The target was the HTH-type transcriptional repressor KstR2 from Bacillota.

Target sequence: MKNNDVKLTNRDLQAIERRSQLLESAKELFAANGYHATTTRQITKNIGMADGLIYHYFPEGKKQILDIIIKEFVDDRWIQLEKDISEVTCDISLQEILFRLGNIIFKYIGNDKNILVILLREQNILSEEYTNTFNNHIKKVIYKTELILKEKAEKNEIKAFDFFMMANQFWSAIYTYILQNTLFGEKNLYSVSKEVYLEQIINYTQMTWKK

Starting minibinder sequence: SSRELLRFLQLFFFIYFWADPEDAEEARDFLDDEYAYAMENADPESREKIRLLYSLLRRRLDRLIRRGRRRR

Backbone model:
């Protein structure tokens, strides 16, 4: 309790902001230029910071920075995502459930193109553990969807079909939108916003699943 | 047209998330066949994108194949 009463100084707030700026600068440059081609000098120059200051925050240099960036995405962000997903219950319509699940994935995953580029394109640098952890997190979302579809089918709200294939059909459509946007930029293969795309996929999916 | 690209994006999803070391050589062989078909049939812009997706998937599968061989 007493440590929680310590007021942050302006110097403390500036240090927190500088550390965050370094991480965002590094993430941007790793995504744009690749990990090996990015130097710590480029990271500091990108945000107008003195070259040596980066080692004050990150003594082990850009490898430490990369590990922090990936760990935040794979571990910390997924804790928040799983919390939000756990709050989606089966006592609302399937349409509303799928809409909430899709938006959670867009919120935490679809909005950070730089980290996704790094995860996909720098596979040889990243530990296999990070890639496997990310994939397993996605599988948990799909598994949650399978359980929801099974419950809705038991209540006669949809057909009792292959729930694994139904869940993967839905999520492959969402992932396809995110993947093409991440790798190929603002050019939208589907010519619609993510919100409109999600609504269209849900509507199409429900038409095929209705009794 | 965009049809070949869309199909390859969907293939990417299934292979990237669901291939494992035990199946990785079969998944690679399947991927190589699908890539050959897509490159014969896709428009030039789609070919460029499909080539990138293929390279990313092969990196993933090659790692899985190496892991599978160490476990045998």
């Amino acid at each position: 309790m007493k440590n929680n009463d310590v007021k942050l100084t302006n110097r403390d707030l500036q240090a927190i902001e500088r550390r965050s700026q370094l991480l965002e600068s590094a993430k941007e440059l790793f995504a744009a230029n690749g990990y090996h081609a990015t130097t710590t000098r480029q990271i500091t120059k990108n945000i107008g910071m003195a070259d040596g200051l980066i080692y004050h925050y990150f003594p082990e240099g850009k490898k430490q920075i990369l590990d922090i960036i990936i760990k935040e995405f794979v571990d910390d962000r997924w804790i928040q995502l799983e919390k939000d997903i756990s709050e989606v219950t089966c006592d609302i319509s399937l349409q509303e459930i799928l809409f909430r699940l899709g938006n959670i994935i867009f919120k935490y995953i679809g909005n950070d193109k730089n980290i996704l580029v790094i995860l996909l394109r720098e596979q040889n640098i990243l530990s296999e553990e990070y890639t496997n952890t990310f994939n397993n997190h996605i599988k948990k979302v799909i598994y949650k969807t399978e359980l929801i579809l099974k419950e809705k089918a038991e209540k006669n709200e949809i057909k009792a079909f292959d729930f694994f294939m139904m869940a993967n059909q839905f999520w492959s459509a969402i992932y396809t939108y995110i993947l093409q946007n991440t790798l190929f930029g603002e050019k939208n293969l589907y010519s619609v916003s993510k919100e409109v795309y999600l609504e269209q996929i849900i509507n199409y999916t429900q038409m095929t699943w209705k009794k | 047209s965009s049809r070949e690209l869309l199909r390859f994006l969907q293939l990417f999803f299934f292979i990237y998330f669901w291939a494992d070391p035990e199946d990785a050589e079969e998944a690679r062989d399947f991927l190589d066949d699908e890539y050959a078909y897509a490159m014969e049939n896709a428009d030039p812009e789609s070919r460029e994108k499909i080539r990138l997706l293929y390279s990313l998937l092969r990196r993933r599968l090659d790692r899985l194949i190496r892991r599978g061989r160490r476990r045998r």

Nothing was measured in the lab: all structures and effects on binding were computed predictions.

## Step 1: Leu56 and Arg67

The binder received glutamine in place of Leu56, which lay against the target's Arg121 and Leu183, and tyrosine in place of Arg67, which formed a salt bridge with target Glu128. Against the starting design, the pair likely lost on predicted binding, so the start remained the working design. The variant could not be placed reliably; losing either nonpolar contact or charge pairing may have hurt.

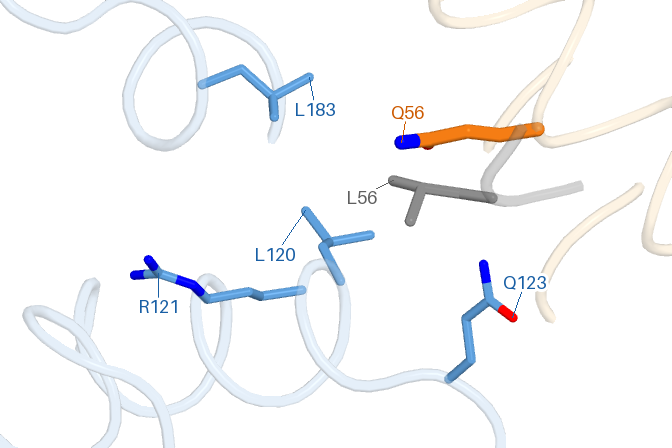
Glutamine (orange) in place of binder Leu56 (gray), with target Leu120, Arg121, Gln123 and Leu183 (blue). Only one of the repeated predictions is pictured each time, with dashes for its possible hydrogen bonds; a bond that most other predictions lack is treated as absent in the text.

## Step 2: Phe17 and Arg60

This step put tryptophan in place of Phe17 and alanine in place of Arg60. The phenylalanine had nestled among target Phe134, Asn135, Ile138 and Tyr175, while the arginine hydrogen-bonded to target Asn132. For this variant, predicted affinity fell relative to the working design, and both swaps were dropped. No dependable structure emerged, leaving crowding by the larger ring only a possibility.

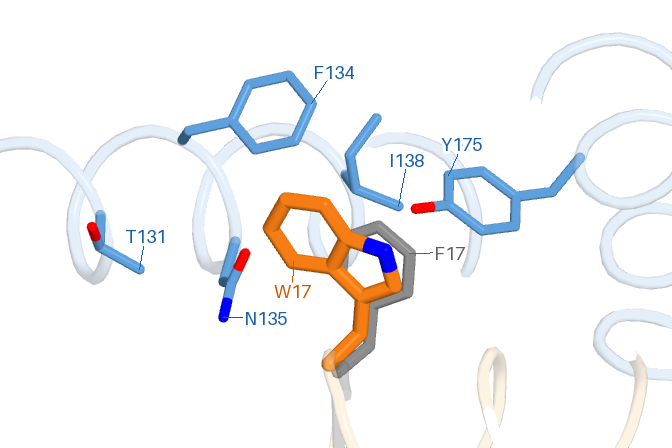
Tryptophan in place of Phe17, overlaid on the earlier pose beside target Phe134, Asn135, Ile138 and Tyr175.

## Step 3: Phe17 and Leu56

Leucine in place of Phe17, beside target Ile138 and Tyr175, came with histidine in place of Leu56, beside target Arg121 and Leu183. Together they were expected to lower affinity, and neither was kept. The binding geometry was uncertain, though either swap could have weakened a nonpolar contact.

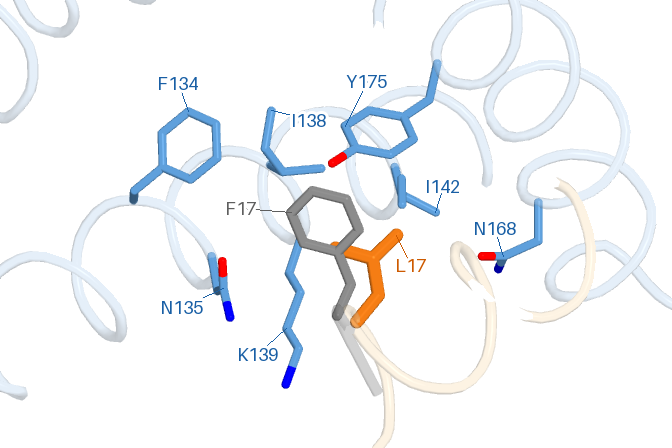
Leucine in place of Phe17, overlaid on the earlier pose near target Phe134, Ile138 and Tyr175.

## Step 4: Tyr16

The binder took tryptophan in place of Tyr16, which touched target Leu120 and hydrogen-bonded through its backbone to target Asn135. Against the working design, this swap likely won on modelled binding and was carried forward. Trp16 retained the Leu120 contact and a hydrogen bond to Asn135, and also reached target Gln123 and Thr131. Its broader ring probably covered more surface, outweighing binder Phe17's lost contact with target Phe134.

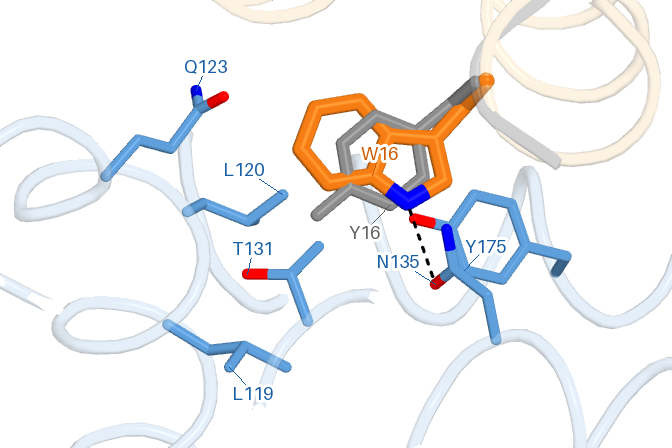
Tryptophan in place of Tyr16, with target Leu120, Gln123, Thr131 and Asn135.

## Step 5: Trp18 and Lys49

Glycine in place of Trp18 was paired with glutamine in place of Lys49. The tryptophan had contacted target Lys139, Ile142, Tyr143 and Phe164 and hydrogen-bonded to Asn168; the lysine rested on target Phe184. Computed affinity fell sharply, and the working design stood. No reliable complex was predicted. Glycine removes the whole side chain and destabilizes helices, making it the likelier, though unproven, cause.

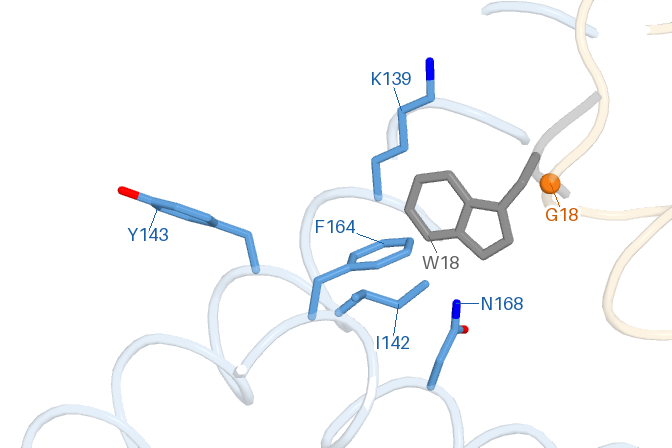
Glycine in place of Trp18, with target Lys139, Ile142, Phe164 and Asn168.

## Step 6: Leu9 and Trp16

The first helix received lysine in place of Leu9, which met target Thr176, Leu179 and Gln180, and phenylalanine in place of Trp16, which met target Leu120, Gln123, Thr131 and Asn135. These swaps were expected to lower affinity greatly and were discarded. With the pose unresolved, burying a charge and shrinking the ring were both plausible causes.

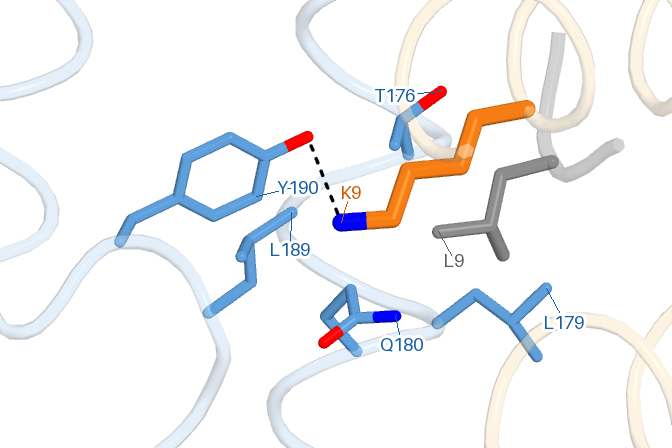
Lysine in place of Leu9, with target Thr176, Leu179 and Gln180.

## Step 7: Phe12 and Leu52

Next came tyrosine in place of Phe12, which sat against target Leu120, Tyr175 and Leu179, and tryptophan in place of Leu52, which touched target Phe184. Against the working design, the pair likely lost heavily on predicted binding and was set aside. Added bulk at either site may have obstructed the fit, but there was no trustworthy structure to check.

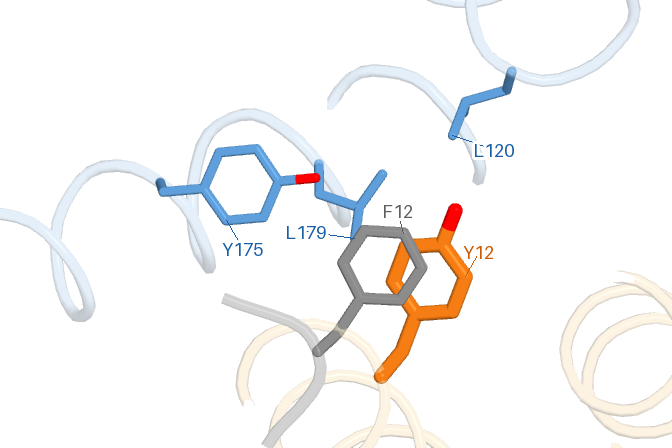
Tyrosine in place of Phe12, with target Leu120, Tyr175 and Leu179.

## Step 8: Arg63

The swap was lysine in place of Arg63, which hydrogen-bonded to the backbone of target Gln123 and formed a salt bridge with target Glu128. Predicted affinity stayed about level, and arginine was retained. Lysine preserved only the hydrogen bond, suggesting that this salt bridge contributed little.

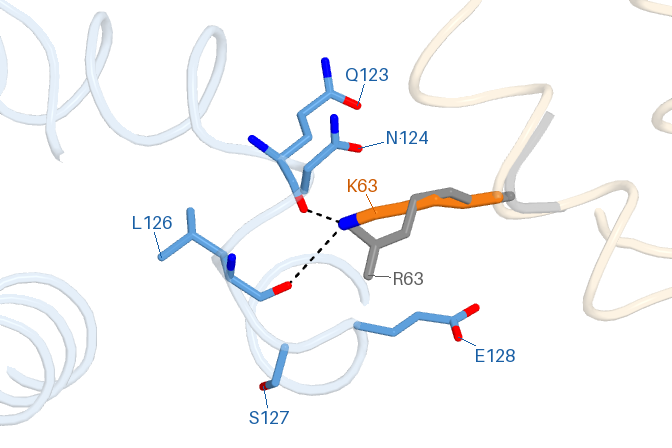
Lysine in place of Arg63, with target Gln123, Leu126 and Glu128.

## Step 9: Ser2 and Phe12

Proline in place of Ser2, a loop residue grazing target Leu189, accompanied leucine in place of Phe12, which contacted target Leu120, Tyr175 and Leu179. The combination was expected to lower affinity markedly and was not adopted. It yielded no credible pose. Leucine may have been a poor substitute for a flat ring, although proline's effect could not be separated.

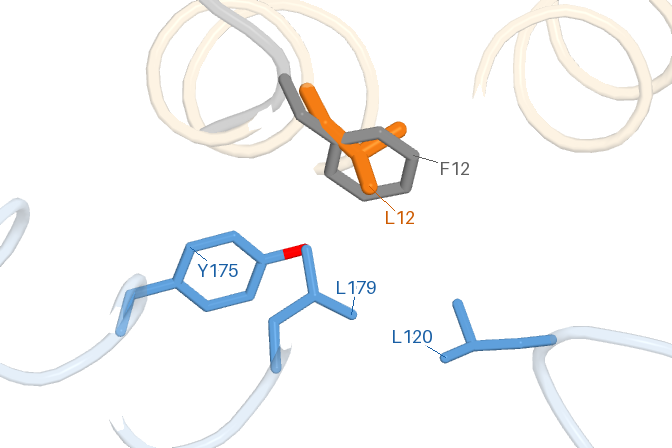
Leucine in place of Phe12, with target Leu120, Tyr175 and Leu179.

## Step 10: Leu64

The third helix received glutamate in place of Leu64, which only brushed target Glu128. Against the working design, the swap likely lost on computed binding, so leucine stayed. The new carboxylate sat near that of Glu128, and binder Arg60 lost its backbone hydrogen bond to target Gln123. Charge repulsion was the probable cause.

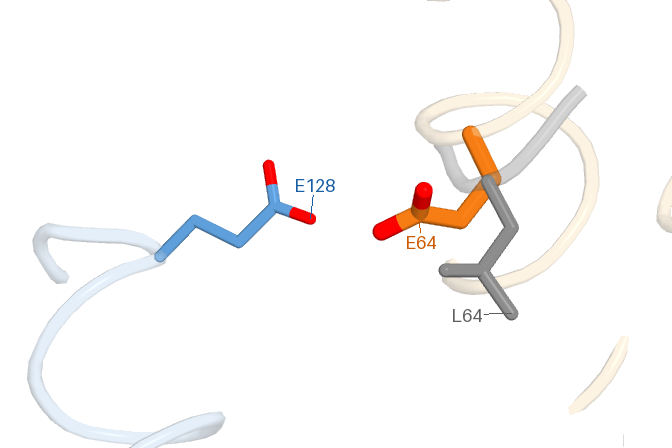
Glutamate in place of Leu64, with target Glu128.

## Step 11: Phe13

This step put leucine in place of Phe13, whose ring lay among target Asn168, Trp171, Ser172 and Tyr175. For this variant, modelled affinity fell, and phenylalanine was kept. Leucine met target Tyr175, Thr176 and Leu179 instead, while binder Phe14, Phe17 and Trp18 lost contact with target Asn168, Tyr175 and Tyr143, respectively. The ring apparently both filled its own site and helped seat its neighbours.

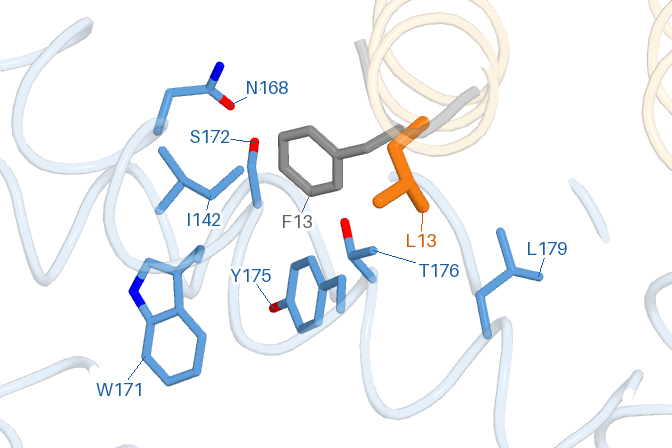
Leucine in place of Phe13, with target Asn168, Trp171, Ser172 and Tyr175.

## Step 12: Arg59

The binder took aspartate in place of Arg59, which donated a hydrogen bond to the backbone of target Arg121. The swap was expected to leave affinity roughly intact, and the working design was unchanged. Aspartate merely skimmed target Gln123 and Asn124, so the hydrogen bond and positive charge both seemed dispensable.

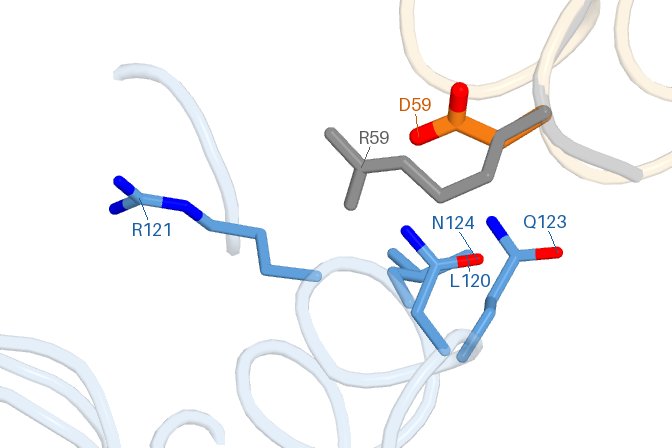
Aspartate in place of Arg59, with target Arg121, Gln123 and Asn124.

## Step 13: Phe17

Tyrosine in place of Phe17 added a hydroxyl to a ring lying against target Asn135, Ile138 and Tyr175. Against the working design, it likely lost by a wide margin on predicted binding and was rejected. The complex could not be modelled with confidence. Alongside the paired tryptophan and leucine swaps, this suggested a site closely fitted to phenylalanine's shape and nonpolar edge.

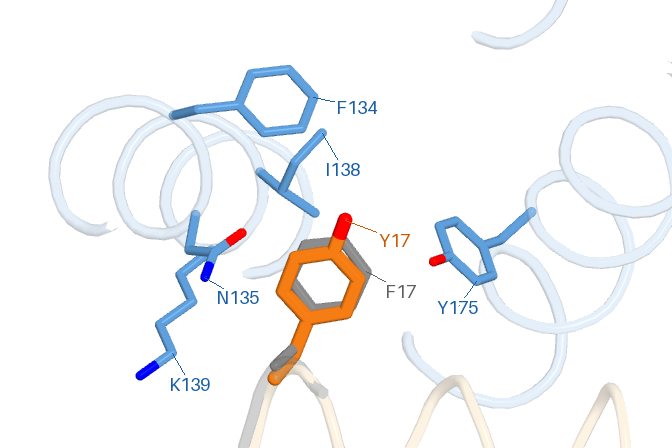
Tyrosine in place of Phe17, with target Asn135, Ile138 and Tyr175.

## Step 14: Pro21 and Ser46

The binder received aspartate in place of both Pro21, in a loop, and Ser46, in the third helix; neither had lasting contact with the target. Predicted affinity rose, and this became the working design. The contacts did not explain the gain: neither aspartate engaged the target steadily, and binder Leu52 lost contact with target Phe184.

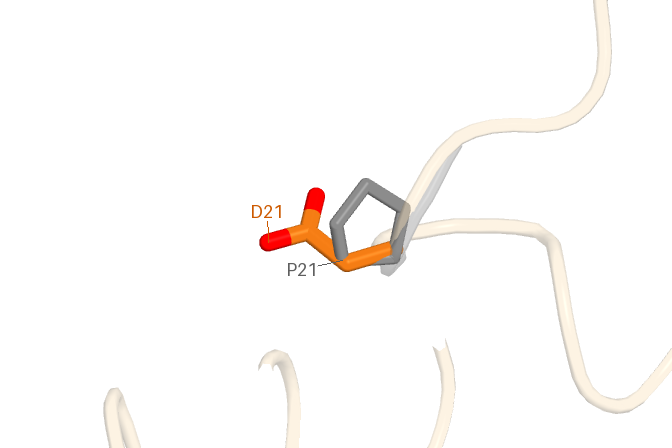
Aspartate in place of Pro21, with no target residue near enough to show.

## Step 15: Leu53 and Arg63

Arginine in place of Leu53, which leaned on target Leu179 and Phe184, came with lysine in place of Arg63, which touched target Glu128 and hydrogen-bonded to the backbone of Gln123 and Leu126. The pair was expected to lower affinity severely and was dropped. Its placement was unreliable. Since the lysine alone had been tolerated in step 8, a charge at position 53, facing nonpolar surface, was the likelier problem.

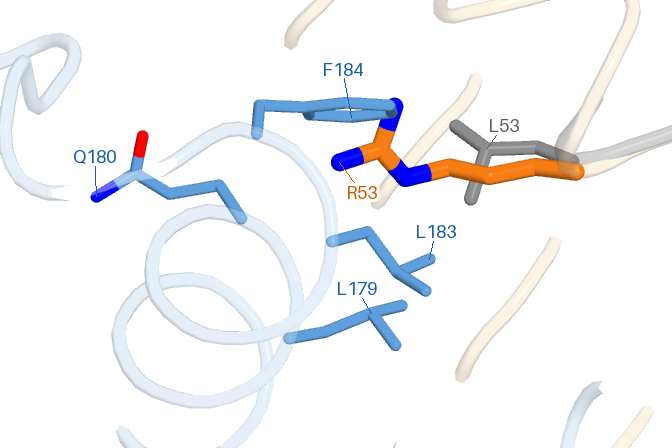
Arginine in place of Leu53, overlaid on the earlier pose beside target Leu179, Leu183 and Phe184.

## Step 16: Leu9 and Phe12

This step combined tyrosine in place of Leu9, which contacted target Thr176, Leu179 and Gln180, with histidine in place of Phe12, then touching target Leu120 and Leu179. Against the working design, the pair likely won on predicted binding, and both were carried forward.

Tyr9 kept leucine's partners, while His12 lay against target Tyr175 and Leu179 and hydrogen-bonded to Tyr175. Binder Phe14 traded target Ser172 for Met165, and binder Leu52 regained target Phe184; binder Leu6 and Trp16 parted from target Tyr190 and Thr131, respectively. The new hydrogen bond or tyrosine's larger surface may have helped, but neither swap was tried alone.

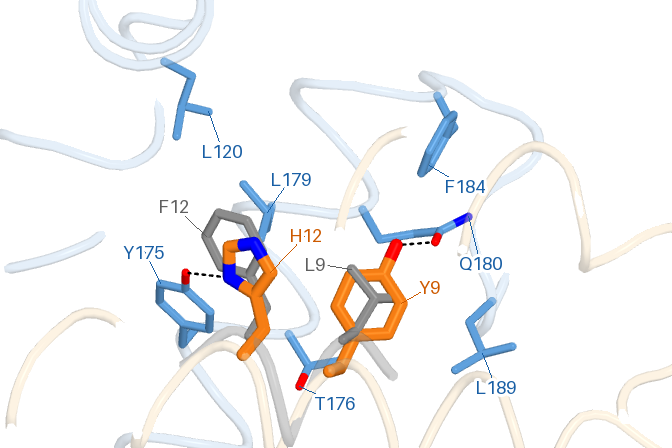
Tyrosine in place of Leu9 and histidine in place of Phe12, with target Tyr175, Thr176, Leu179 and Gln180.

## Step 17: Leu53 and Leu56

The third helix took isoleucine in place of Leu53, which touched target Leu179, and alanine in place of Leu56, which met target Leu120, Arg121 and Leu183. Computed affinity fell steeply, so both leucines stayed. Ile53 only grazed target Phe184, Ala56 retained just Leu120, and binder Arg59 and Arg60 lost hydrogen bonds to the target. The helix probably sat more loosely, which new contacts elsewhere, such as binder Tyr9 with target Phe184, did not offset.

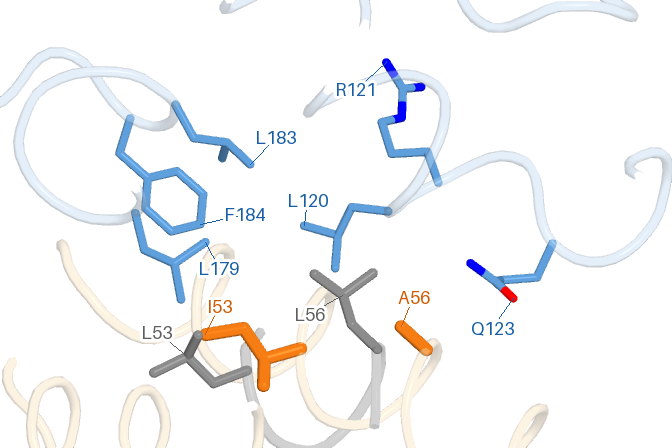
Isoleucine in place of Leu53 and alanine in place of Leu56, with target Leu120, Arg121, Leu179, Leu183 and Phe184.

## Step 18: Ser2 and Leu52

Histidine in place of Ser2, which scarcely reached target Leu189, was paired with valine in place of Leu52, which contacted target Arg121, Leu183 and Phe184. These swaps were expected to raise affinity, and both were kept. His2 settled against Leu189, while Val52 held only Phe184. The added loop contact may have helped, though neither swap could be credited separately.

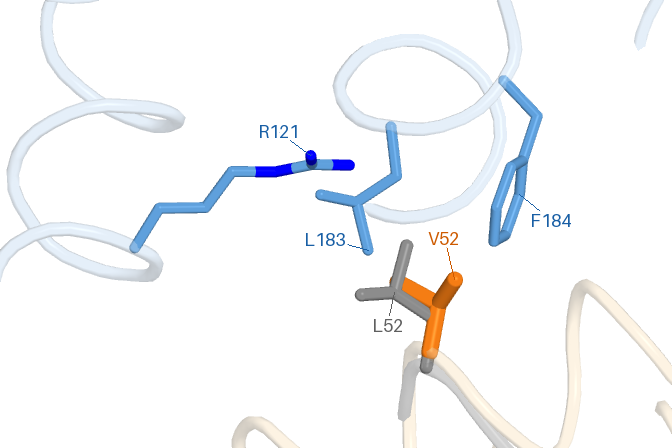
Valine in place of Leu52, with target Arg121, Leu183 and Phe184.

## The resulting design

Step 18 gave the best design overall, predicted to bind far better than the start. It carried His2, Tyr9, His12, Trp16, Asp21, Asp46 and Val52.

Final sequence: SHRELLRFYQLHFFIWFWADDEDAEEARDFLDDEYAYAMENADPEDREKIRVLYSLLRRRLDRLIRRGRRRR

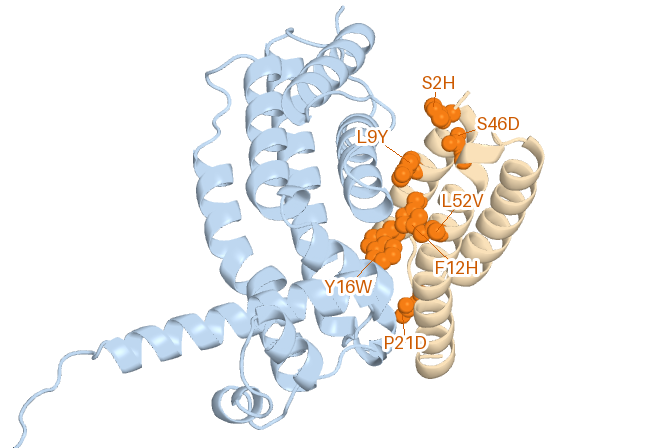
The final complex, with the target pale blue, the binder pale orange and side chains changed from the start as orange spheres.

## What KstR2 wanted from a binder

The predictions favored an aromatic face on the binder's first helix: Phe13 against target Trp171 and Tyr175, Trp16 against target Leu120 and Gln123, and Phe17 against target Ile138. Single swaps supported each choice. Evidence from paired swaps favored Trp18, Tyr9 and His12, which in the final model hydrogen-bonded to target Asn168, Gln180 and Tyr175, respectively.

On the third helix, the predictions favored leucines at 53 and 56, facing target Leu179 and Leu183, again on paired evidence. Valine sufficed at 52, and binder Arg59 and Arg63 each tolerated a swap. The changes to avoid were tyrosine at 17, leucine at 13 and glutamate at 64 near target Glu128, and, less certainly, glycine at 18, a positive charge at 9 or 53, and small or polar side chains at 56.